The target is a UpxY family transcription antiterminator from Bacteroidales.

Target sequence: MLYYKSNVWFAARVRHNQEKSIKRKLEQLGVENYIPFRKEIRKRKDRTVEVWAPVIPNIVFIYTDFYTGMSIANDYGISITYLKSIDGKGLLVVPQKQMDSFKLICESNVDYTLSETFEKGDHVLVVDGCLKGIEGELIRADKKNCRMLVKLDGIATFKLVVDADMLSKTAN

Starting minibinder sequence: QMTKYSDEELLELFRKYGIRYLRTRDEEAKRIADEALEELQVRDLDKEIWKGLKEIIKEVSKQ

Predicted structure:
């Protein structure tokens, strides 16, 4: 119904390399946000360097109400553009379960890759291990390992490899 | 309660109390604005809602 009555997770686009600056400004305003970074090894000329890079480039997650969220987008020094819902009638709201899964993935040491083009398959729950509680869709099932998708609808899809014995098929 | 108001009256309530909420953080103003917004959504006035929101934010930015 009226999805905007409470604080919800919005997703906003930011300019390249502006993620850290935007995070600082949101924190100065007391606005809850999530912008995960991870270490990347990059080659420069004849050496390698470690850099901290955003897990999802050019995207910031903001936990706020509708009025405050739109006021932030219009405010001095905060250059963000909220992503729209799939039907185009409102703002994209990231479901809390998807934010919880996303945070757990980003805070773990598991290998993952990002992809933007996926369809739904079998819905599964991780029932054991460090990723316990994450739900997703299977795209490949081996005897030992399963490949599953965890979605941020309209934003990104994570591909994970999880031991098959850690998975349980969920009722639809 | 909001069903008794015309579309134009709802848009004015939304504007008036949305501005008050952003200026003063009065939670009662937010409740009134949310009630008007909910009824406007039921009436499929999405374009008018977005226009009204832009006006709210523009007004608050002035002073």
């Amino acid at each position: 119904m009226l999805y905007y009555k409470s604080n919800v997770w919005f997703a906003a686009r930011v300019r390249h390399n502006q993620e850290k600056s935007i995070k600082r400004k949101l924190e100065q305003l007391g606005v809850e946000n999530y912008i995960p970074f991870r270490k990347e090894i990059r080659k420069r000329k004849d050496r390698t360097v470690e850099v901290w890079a955003p897990v999802i480039p050019n995207i910031v997650f903001i936990y706020t109400d509708f009025y405050t969220g739109m006021s932030i987008a219009n405010d001095y020094g905060i250059s963000i553009t909220y992503l729209k819902s799939i039907d185009g009638k409102g703002l994209l709201v990231v479901p809390q379960k998807q934010m919880d899964s996303f945070k757990l993935i980003c805070e773990s040491n598991v290998d993952y890759t990002l992809s933007e083009t996926f369809e739904k398959g079998d819905h599964v729950l991780v029932v054991d291990g460090c990723l316990k509680g994450i739900e997703g869709e299977l795209i490949r099932a081996d005897k030992k390992n399963c490949r599953m998708l965890v979605k941020l609808d309209g934003i990104a899809t994570f591909k994970l490899v999880v031991d098959a014995d850690m998975l349980s098929k969920t009722a639809n | 309660q909001m069903t008794k108001y015309s579309d134009e009256e709802l848009l004015e309530l939304f504007r008036k109390y949305g501005i008050r909420y952003l200026r003063t953080r009065d939670e009662e103003a937010k409740r009134i604005a949310d009630e008007a917004l909910e009824e406007l959504q039921v009436r499929d006035l999405d374009k008018e809602i977005w226009k009204g929101l832009k006006e709210i934010i523009k007004e608050v930015s002035k002073q």

Every structure and outcome described here reflects a computed view of the interface, and none is a laboratory result.

The first variant combines Phe14→Leu, Asp34→Asn and Leu37→His. In the starting binder, Phe14 packs against the target's Tyr67, Asp34 hydrogen-bonds to that same tyrosine, and Leu37 rests on the target's Phe66. Together the changes likely make a looser binder. No reliable pose emerges, perhaps because three contacts with two adjacent aromatic rings are disturbed at once.

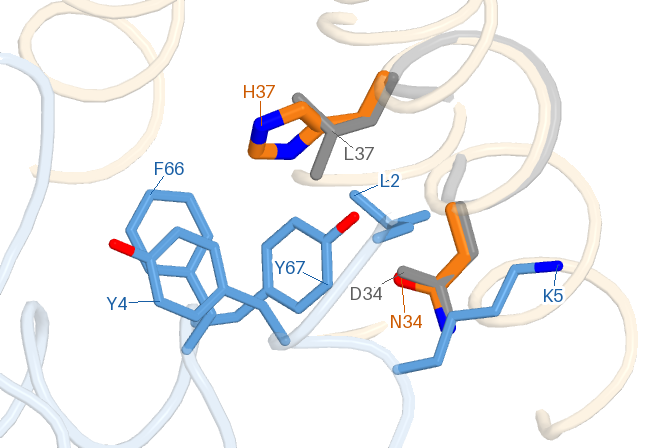
Asp34→Asn and Leu37→His overlaid on the earlier pose near target Phe66 and Tyr67, with old side chains gray, new ones orange and target residues blue. Throughout, dashed lines are the polar contacts of just the one model drawn; the text follows the consensus of the predictions, so the two can differ.

The starting design, still the running best, next receives Asp34→Ser, Leu37→Gly and Leu53→Lys. Leu53, in the third helix, lies against the target's Phe66 and Met70. Predicted affinity weakens, and the binder cannot be placed with confidence. Glycine removes a side chain and lysine brings charge to a nonpolar patch, so either could be costly.

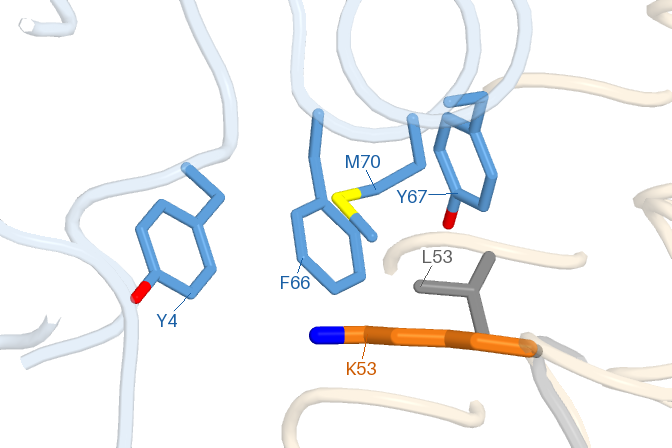
Leu53→Lys overlaid on the earlier pose, beside target Phe66, Tyr67 and Met70.

Asp34→Ala and Leu37→Val shorten the second-helix residues that meet the target's Tyr67 and Phe66. The pair is predicted to hurt binding, and the pose is uncertain. Alanine's side chain cannot hydrogen-bond, and valine may not reach as far as leucine.

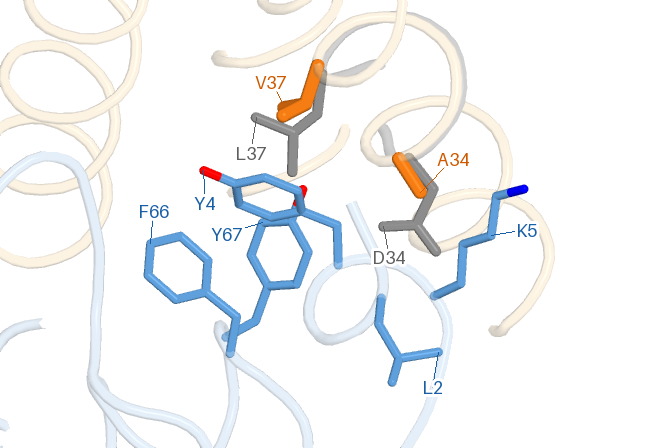
Asp34→Ala and Leu37→Val near target Phe66 and Tyr67.

Asp34→His alters only the hydrogen-bonding partner of the target's Tyr67. In binding, this presumably makes the variant inferior to the running best. With no dependable pose, the reason is an inference: a bulky, mostly neutral ring may substitute poorly for a compact carboxylate.

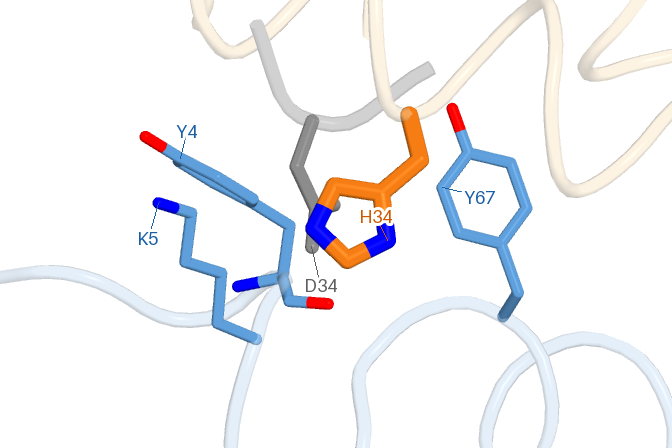
Asp34→His with target Tyr4, Lys5 and Tyr67.

Asp34→Gln offers the target's Tyr67 a longer, neutral amide in place of the acid. The binder is likely looser than the running best, and again has no settled placement. Hydrogen-bonding capacity alone seems insufficient here; length or charge may also matter.

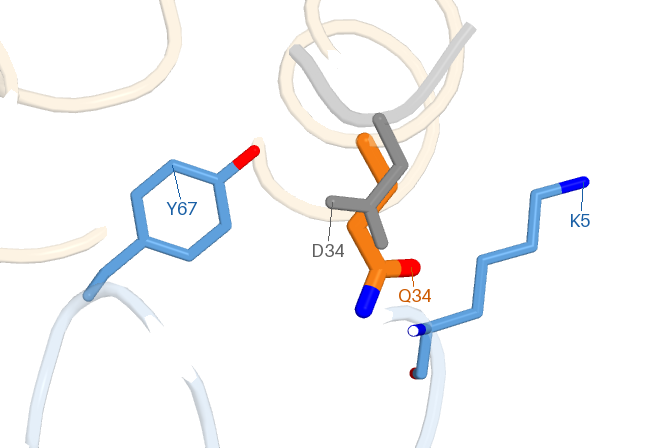
Asp34→Gln overlaid on the earlier pose, beside target Lys5 and Tyr67.

Asp46→Tyr and Ile57→Val both fall in the third helix, where Asp46 grazes the target's Lys89 and Ile57 packs against its Met70, Ser71 and Asn74. Computed affinity improves greatly, and this variant becomes the running best. Tyr46 lies against the target's Leu2 and Lys89, while Val57 keeps isoleucine's partners. The ring's added packing is a plausible cause, although this variant cannot separate the two changes.

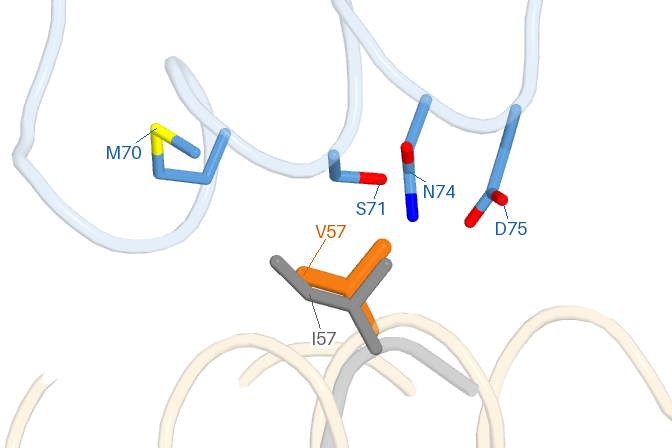
Ile57→Val with target Met70, Ser71 and Asn74.

Trp50→Phe shrinks a third-helix residue that touches the target's Leu2, Phe66, Met70, Gly90 and Leu91 and hydrogen-bonds to the backbone of its Lys89. The change hurts predicted binding. Phe50 retains Phe66, Gly90 and Leu91 but loses the rest, probably because it has neither the breadth of the indole nor its NH donor.

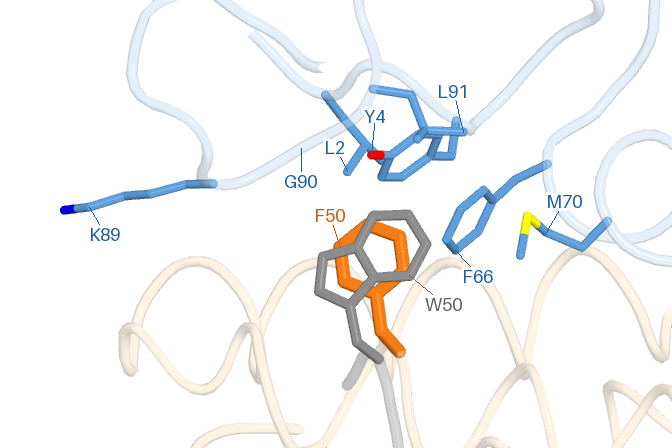
Trp50→Phe among target Leu2, Phe66, Met70, Lys89, Gly90 and Leu91.

Leu37→Ile reshapes the contact with the target's Phe66, while Val57→Trp enlarges the residue facing its Met70, Ser71 and Asn74. The variant is presumably a far inferior binder to the running best. No convincing complex results. Tryptophan may be too large to sit against the target helix, though the branching of isoleucine could contribute.

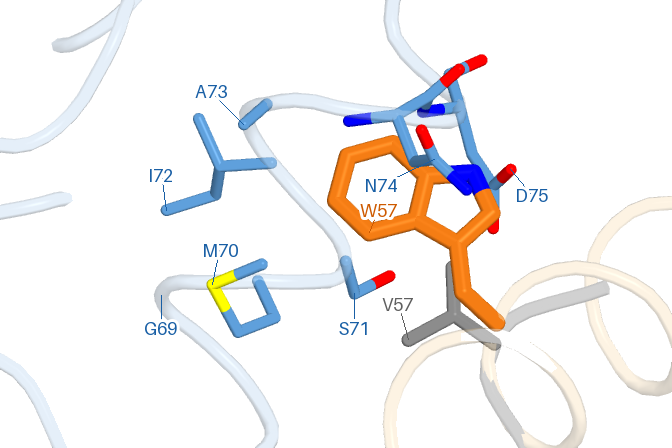
Val57→Trp overlaid on the earlier pose, beside target Met70, Ser71 and Asn74.

Tyr21→Arg, Asp34→Val and Trp50→Glu span all three helices. Tyr21 hydrogen-bonds to the target's Asp65 and packs against it and Tyr67; Asp34 bonds to Tyr67, and Trp50 covers the patch around Phe66. The set likely gives a much looser binder, with no trustworthy pose. Putting a carboxylate on that nonpolar patch is one of several possible causes.

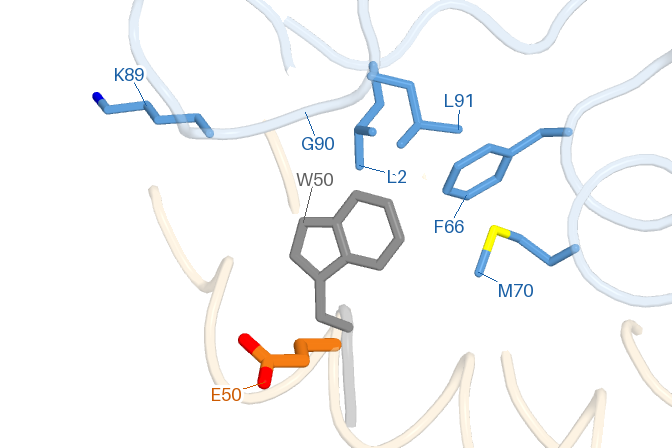
Trp50→Glu overlaid on the earlier pose, among target Phe66, Met70 and Leu91.

Asp44→Glu lengthens a loop residue that forms a salt bridge with the target's Lys89, and Val57→Ala trims the contact with its Met70, Ser71 and Asn74. Modelled affinity falls sharply. Glu44 holds no lasting contact, and Ala57 reaches only Asn74. Either loss could explain the decline.

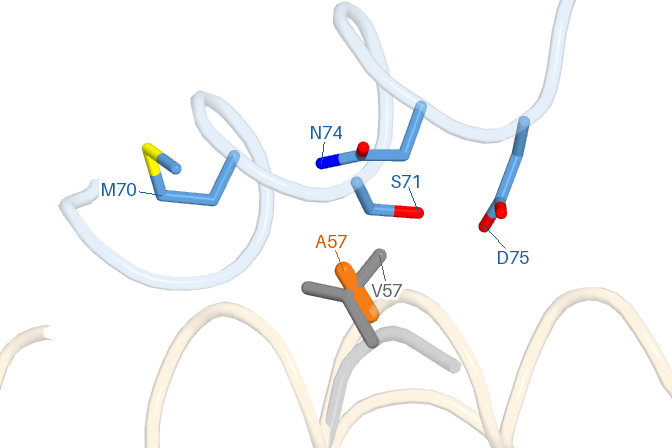
Val57→Ala with target Met70, Ser71 and Asn74.

Tyr21→Phe, Asp34→Ile and Leu37→Lys alter the residues meeting the target's Asp65, Tyr67 and Phe66, respectively. These changes are expected to hurt binding severely, and the placement is unresolved. Two side chains lose their hydrogen-bonding groups and a charge arrives beside Phe66, so no single cause can be assigned.

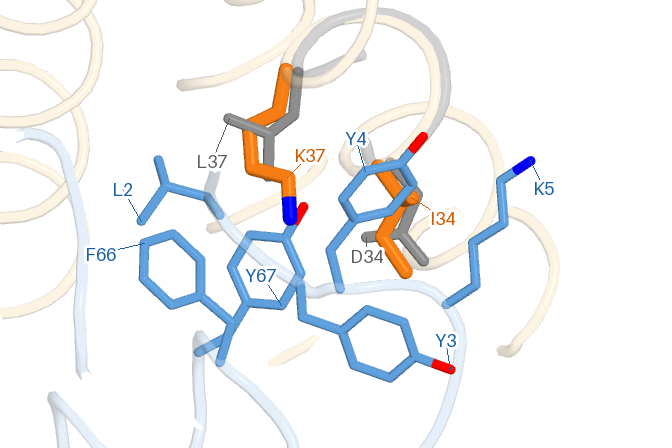
Leu37→Lys and Asp34→Ile overlaid on the earlier pose, near target Phe66 and Tyr67.

Tyr21→Glu is paired with Leu22→Ile in the first helix, where Tyr21 meets the target's Asp65 and Tyr67, and Leu22 its Tyr67 and Ser71. Predicted binding is on par with the running best, which is retained. The binder, however, docks differently, with Ile22 against the target's Tyr3 and Glu21 only brushing it. The tie therefore does not show that the original interface tolerates these changes.

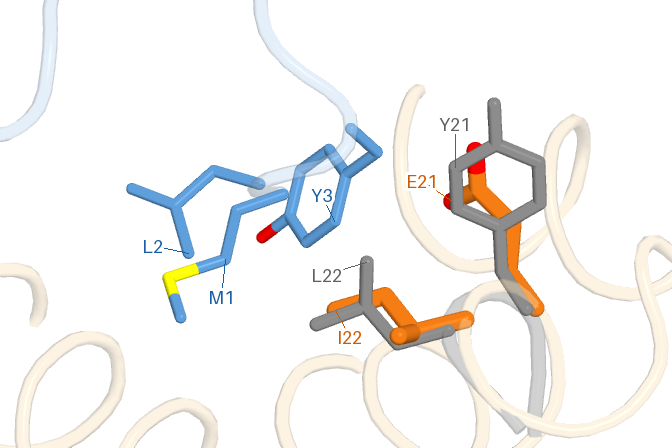
Tyr21→Glu and Leu22→Ile near target Met1, Leu2 and Tyr3, with the old binder overlaid on the new pose.

Tyr46→Asp, Leu53→Met and Ser61→Lys all lie in the third helix. Tyr46 packs against the target's Leu2 and Lys89, Leu53 against its Phe66 and Met70, and Ser61 skims its Asp75. The combination likely makes a tighter binder, and it becomes the running best. Met53 adds Tyr67 to leucine's partners, perhaps through its longer, flexible side chain, while Lys61 only grazes Asn74 and Asp75. Asp46 keeps Lys89 alone. The binder's Trp50 gains the target's Lys84, but both it and the binder's Gln41 lose hydrogen bonds to the target backbone. Credit for the net gain remains undivided.

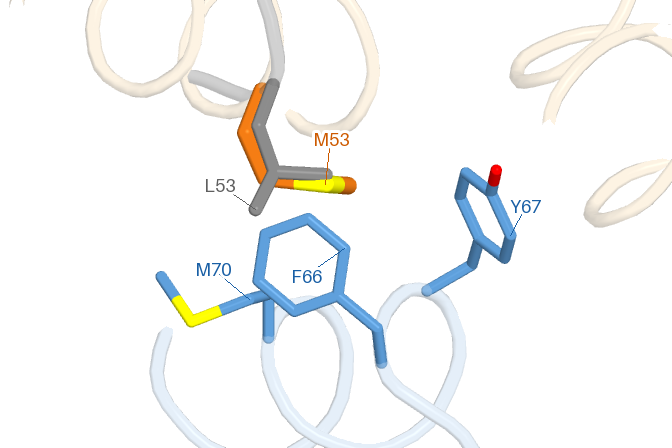
Leu53→Met with target Phe66, Tyr67 and Met70.

Tyr21→Lys replaces the ring that bonds to the target's Asp65 and lies against its Tyr67. Predicted affinity weakens greatly, and no credible pose remains. Although lysine could in principle pair with Asp65, this arrangement appears to depend on tyrosine's flat ring, its hydroxyl, or both.

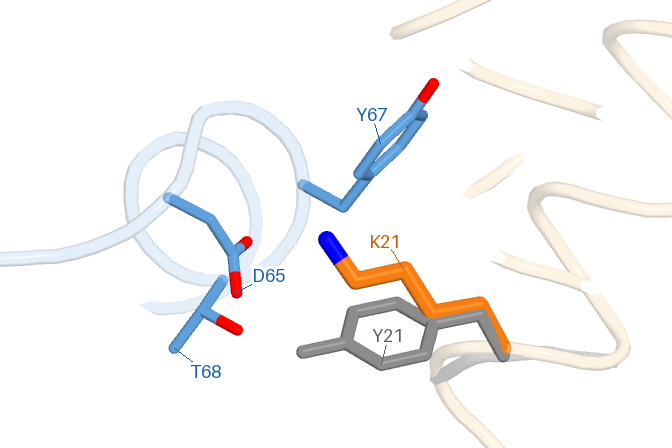
Tyr21→Lys overlaid on the earlier pose, near target Asp65, Tyr67 and Thr68.

Asp34→Glu is combined with Glu38→Arg. Asp34 now touches the target's Lys5 as well as bonding to Tyr67, while Glu38 packs against the target's Leu2 and forms a salt bridge with Lys5. The changes badly hurt computed binding and leave the pose in doubt. Arginine may repel Lys5, and the longer acid may overshoot Tyr67.

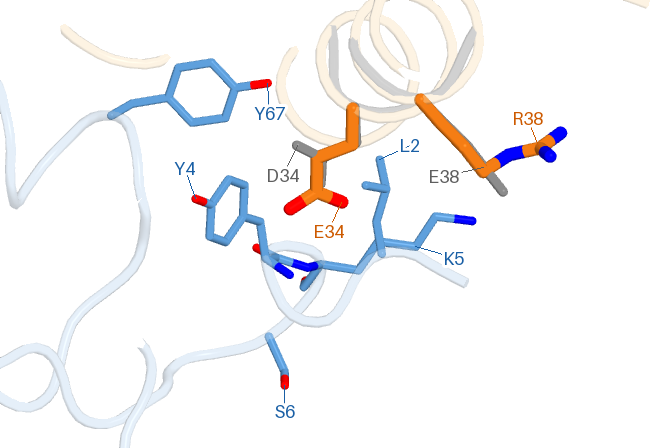
Asp34→Glu and Glu38→Arg overlaid on the earlier pose, near target Leu2, Lys5 and Tyr67.

Leu22→Asn and Asp34→Asn put amides at two contacts with the target's Tyr67, the first of which also covers Ser71. The binder is presumably far inferior to the running best, and it cannot be reliably positioned. Asparagine keeps aspartate's size without its charge and makes position 22 polar; either effect might unsettle the packing around Tyr67.

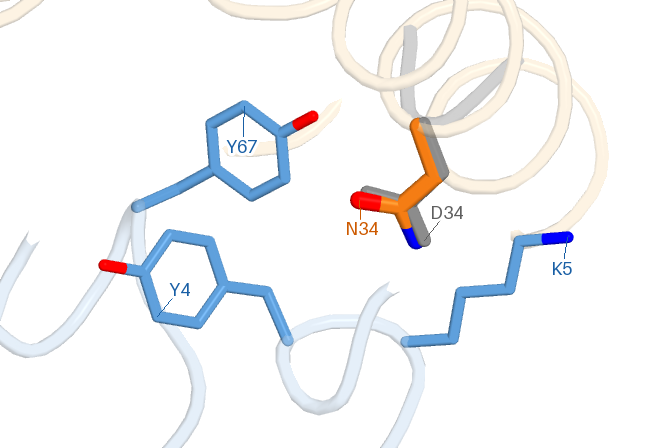
Asp34→Asn overlaid on the earlier pose, with target Tyr4, Lys5 and Tyr67.

Gln41→Met changes a second-helix residue that only lightly touches the target's Leu2 and Tyr4. It likely makes a much looser binder. Met41 packs against the target's Tyr3 instead, and these contacts do not explain so large a decline.

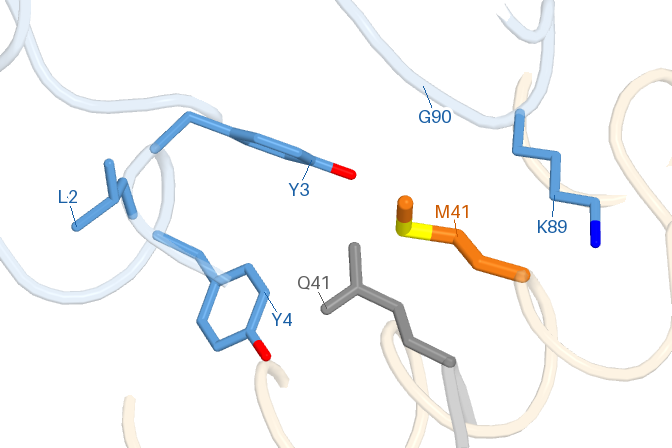
Gln41→Met near target Leu2, Tyr3 and Tyr4.

Asp46→Tyr is now made alone, at a residue that rests against the target's Lys89. Predicted affinity improves, and the change is kept. Tyr46 reaches both Leu2 and Lys89. The binder's Trp50 gives up the target's Lys84 but regains Leu2 and its hydrogen bond to the Lys89 backbone, while the binder's Gln41 again bonds to the Leu2 backbone. The ring may thus help hold the target's N-terminus and the Lys89 loop against the binder. This also suggests that the earlier gain came from Met53, Lys61 or both, despite the loss of tyrosine.

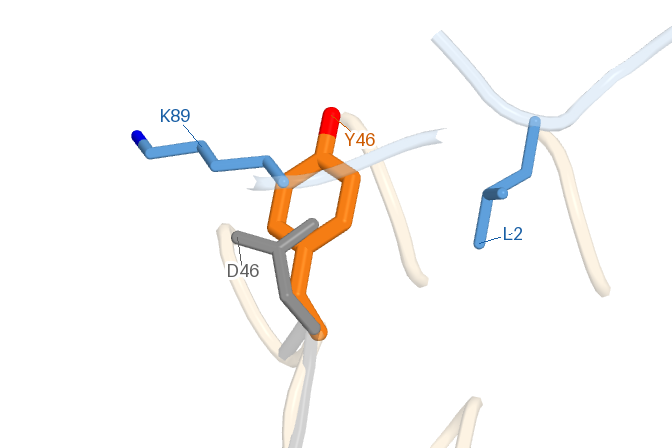
Asp46→Tyr with target Leu2 and Lys89.

This last variant is the best overall. It carries Asp46→Tyr, Leu53→Met, Ile57→Val and Ser61→Lys, has a confidently modelled interface, and is predicted to bind far better than the starting design.

Final sequence: QMTKYSDEELLELFRKYGIRYLRTRDEEAKRIADEALEELQVRDLYKEIWKGMKEIVKEVKKQ

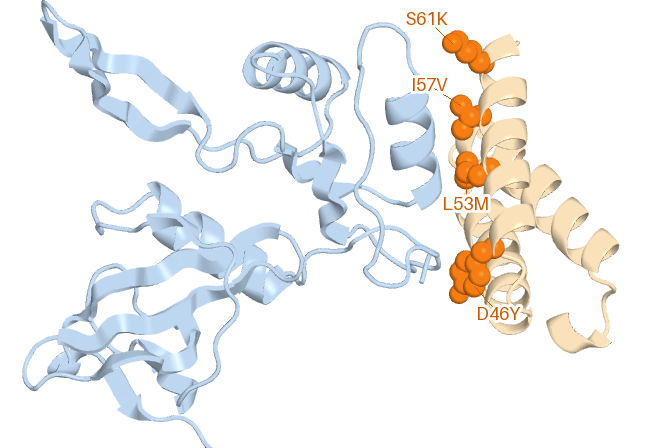
The final complex, with the target pale blue, the binder pale orange and the side chains that differ from the start shown as orange spheres.

The predictions favor a binder that surrounds the target's Tyr67 and covers the neighboring Phe66 and Met70. Around Tyr67 they favor tyrosine at binder position 21, which also bonds to the target's Asp65, and a short acid at 34, since every variant replacing Asp34 fares worse. Phe14, Leu22, Lys30 and Ala33 complete this enclosure. The nonpolar patch is best served by tryptophan at 50, with Leu37, Met53 and a medium-sized aliphatic residue at 57, although those three positions are varied only alongside others.

At the edge of the site, the predictions favor tyrosine at binder position 46 against the target's Leu2 and Lys89, and glutamine at 41 for the Leu2 backbone. The best design also keeps the salt bridge from its Asp44 to Lys89. The clearest changes to avoid are replacing Asp34, shrinking Trp50, and placing lysine at 21 or methionine at 41. Evidence from combined changes also argues against charge on the nonpolar patch and against very large or very small side chains at 57.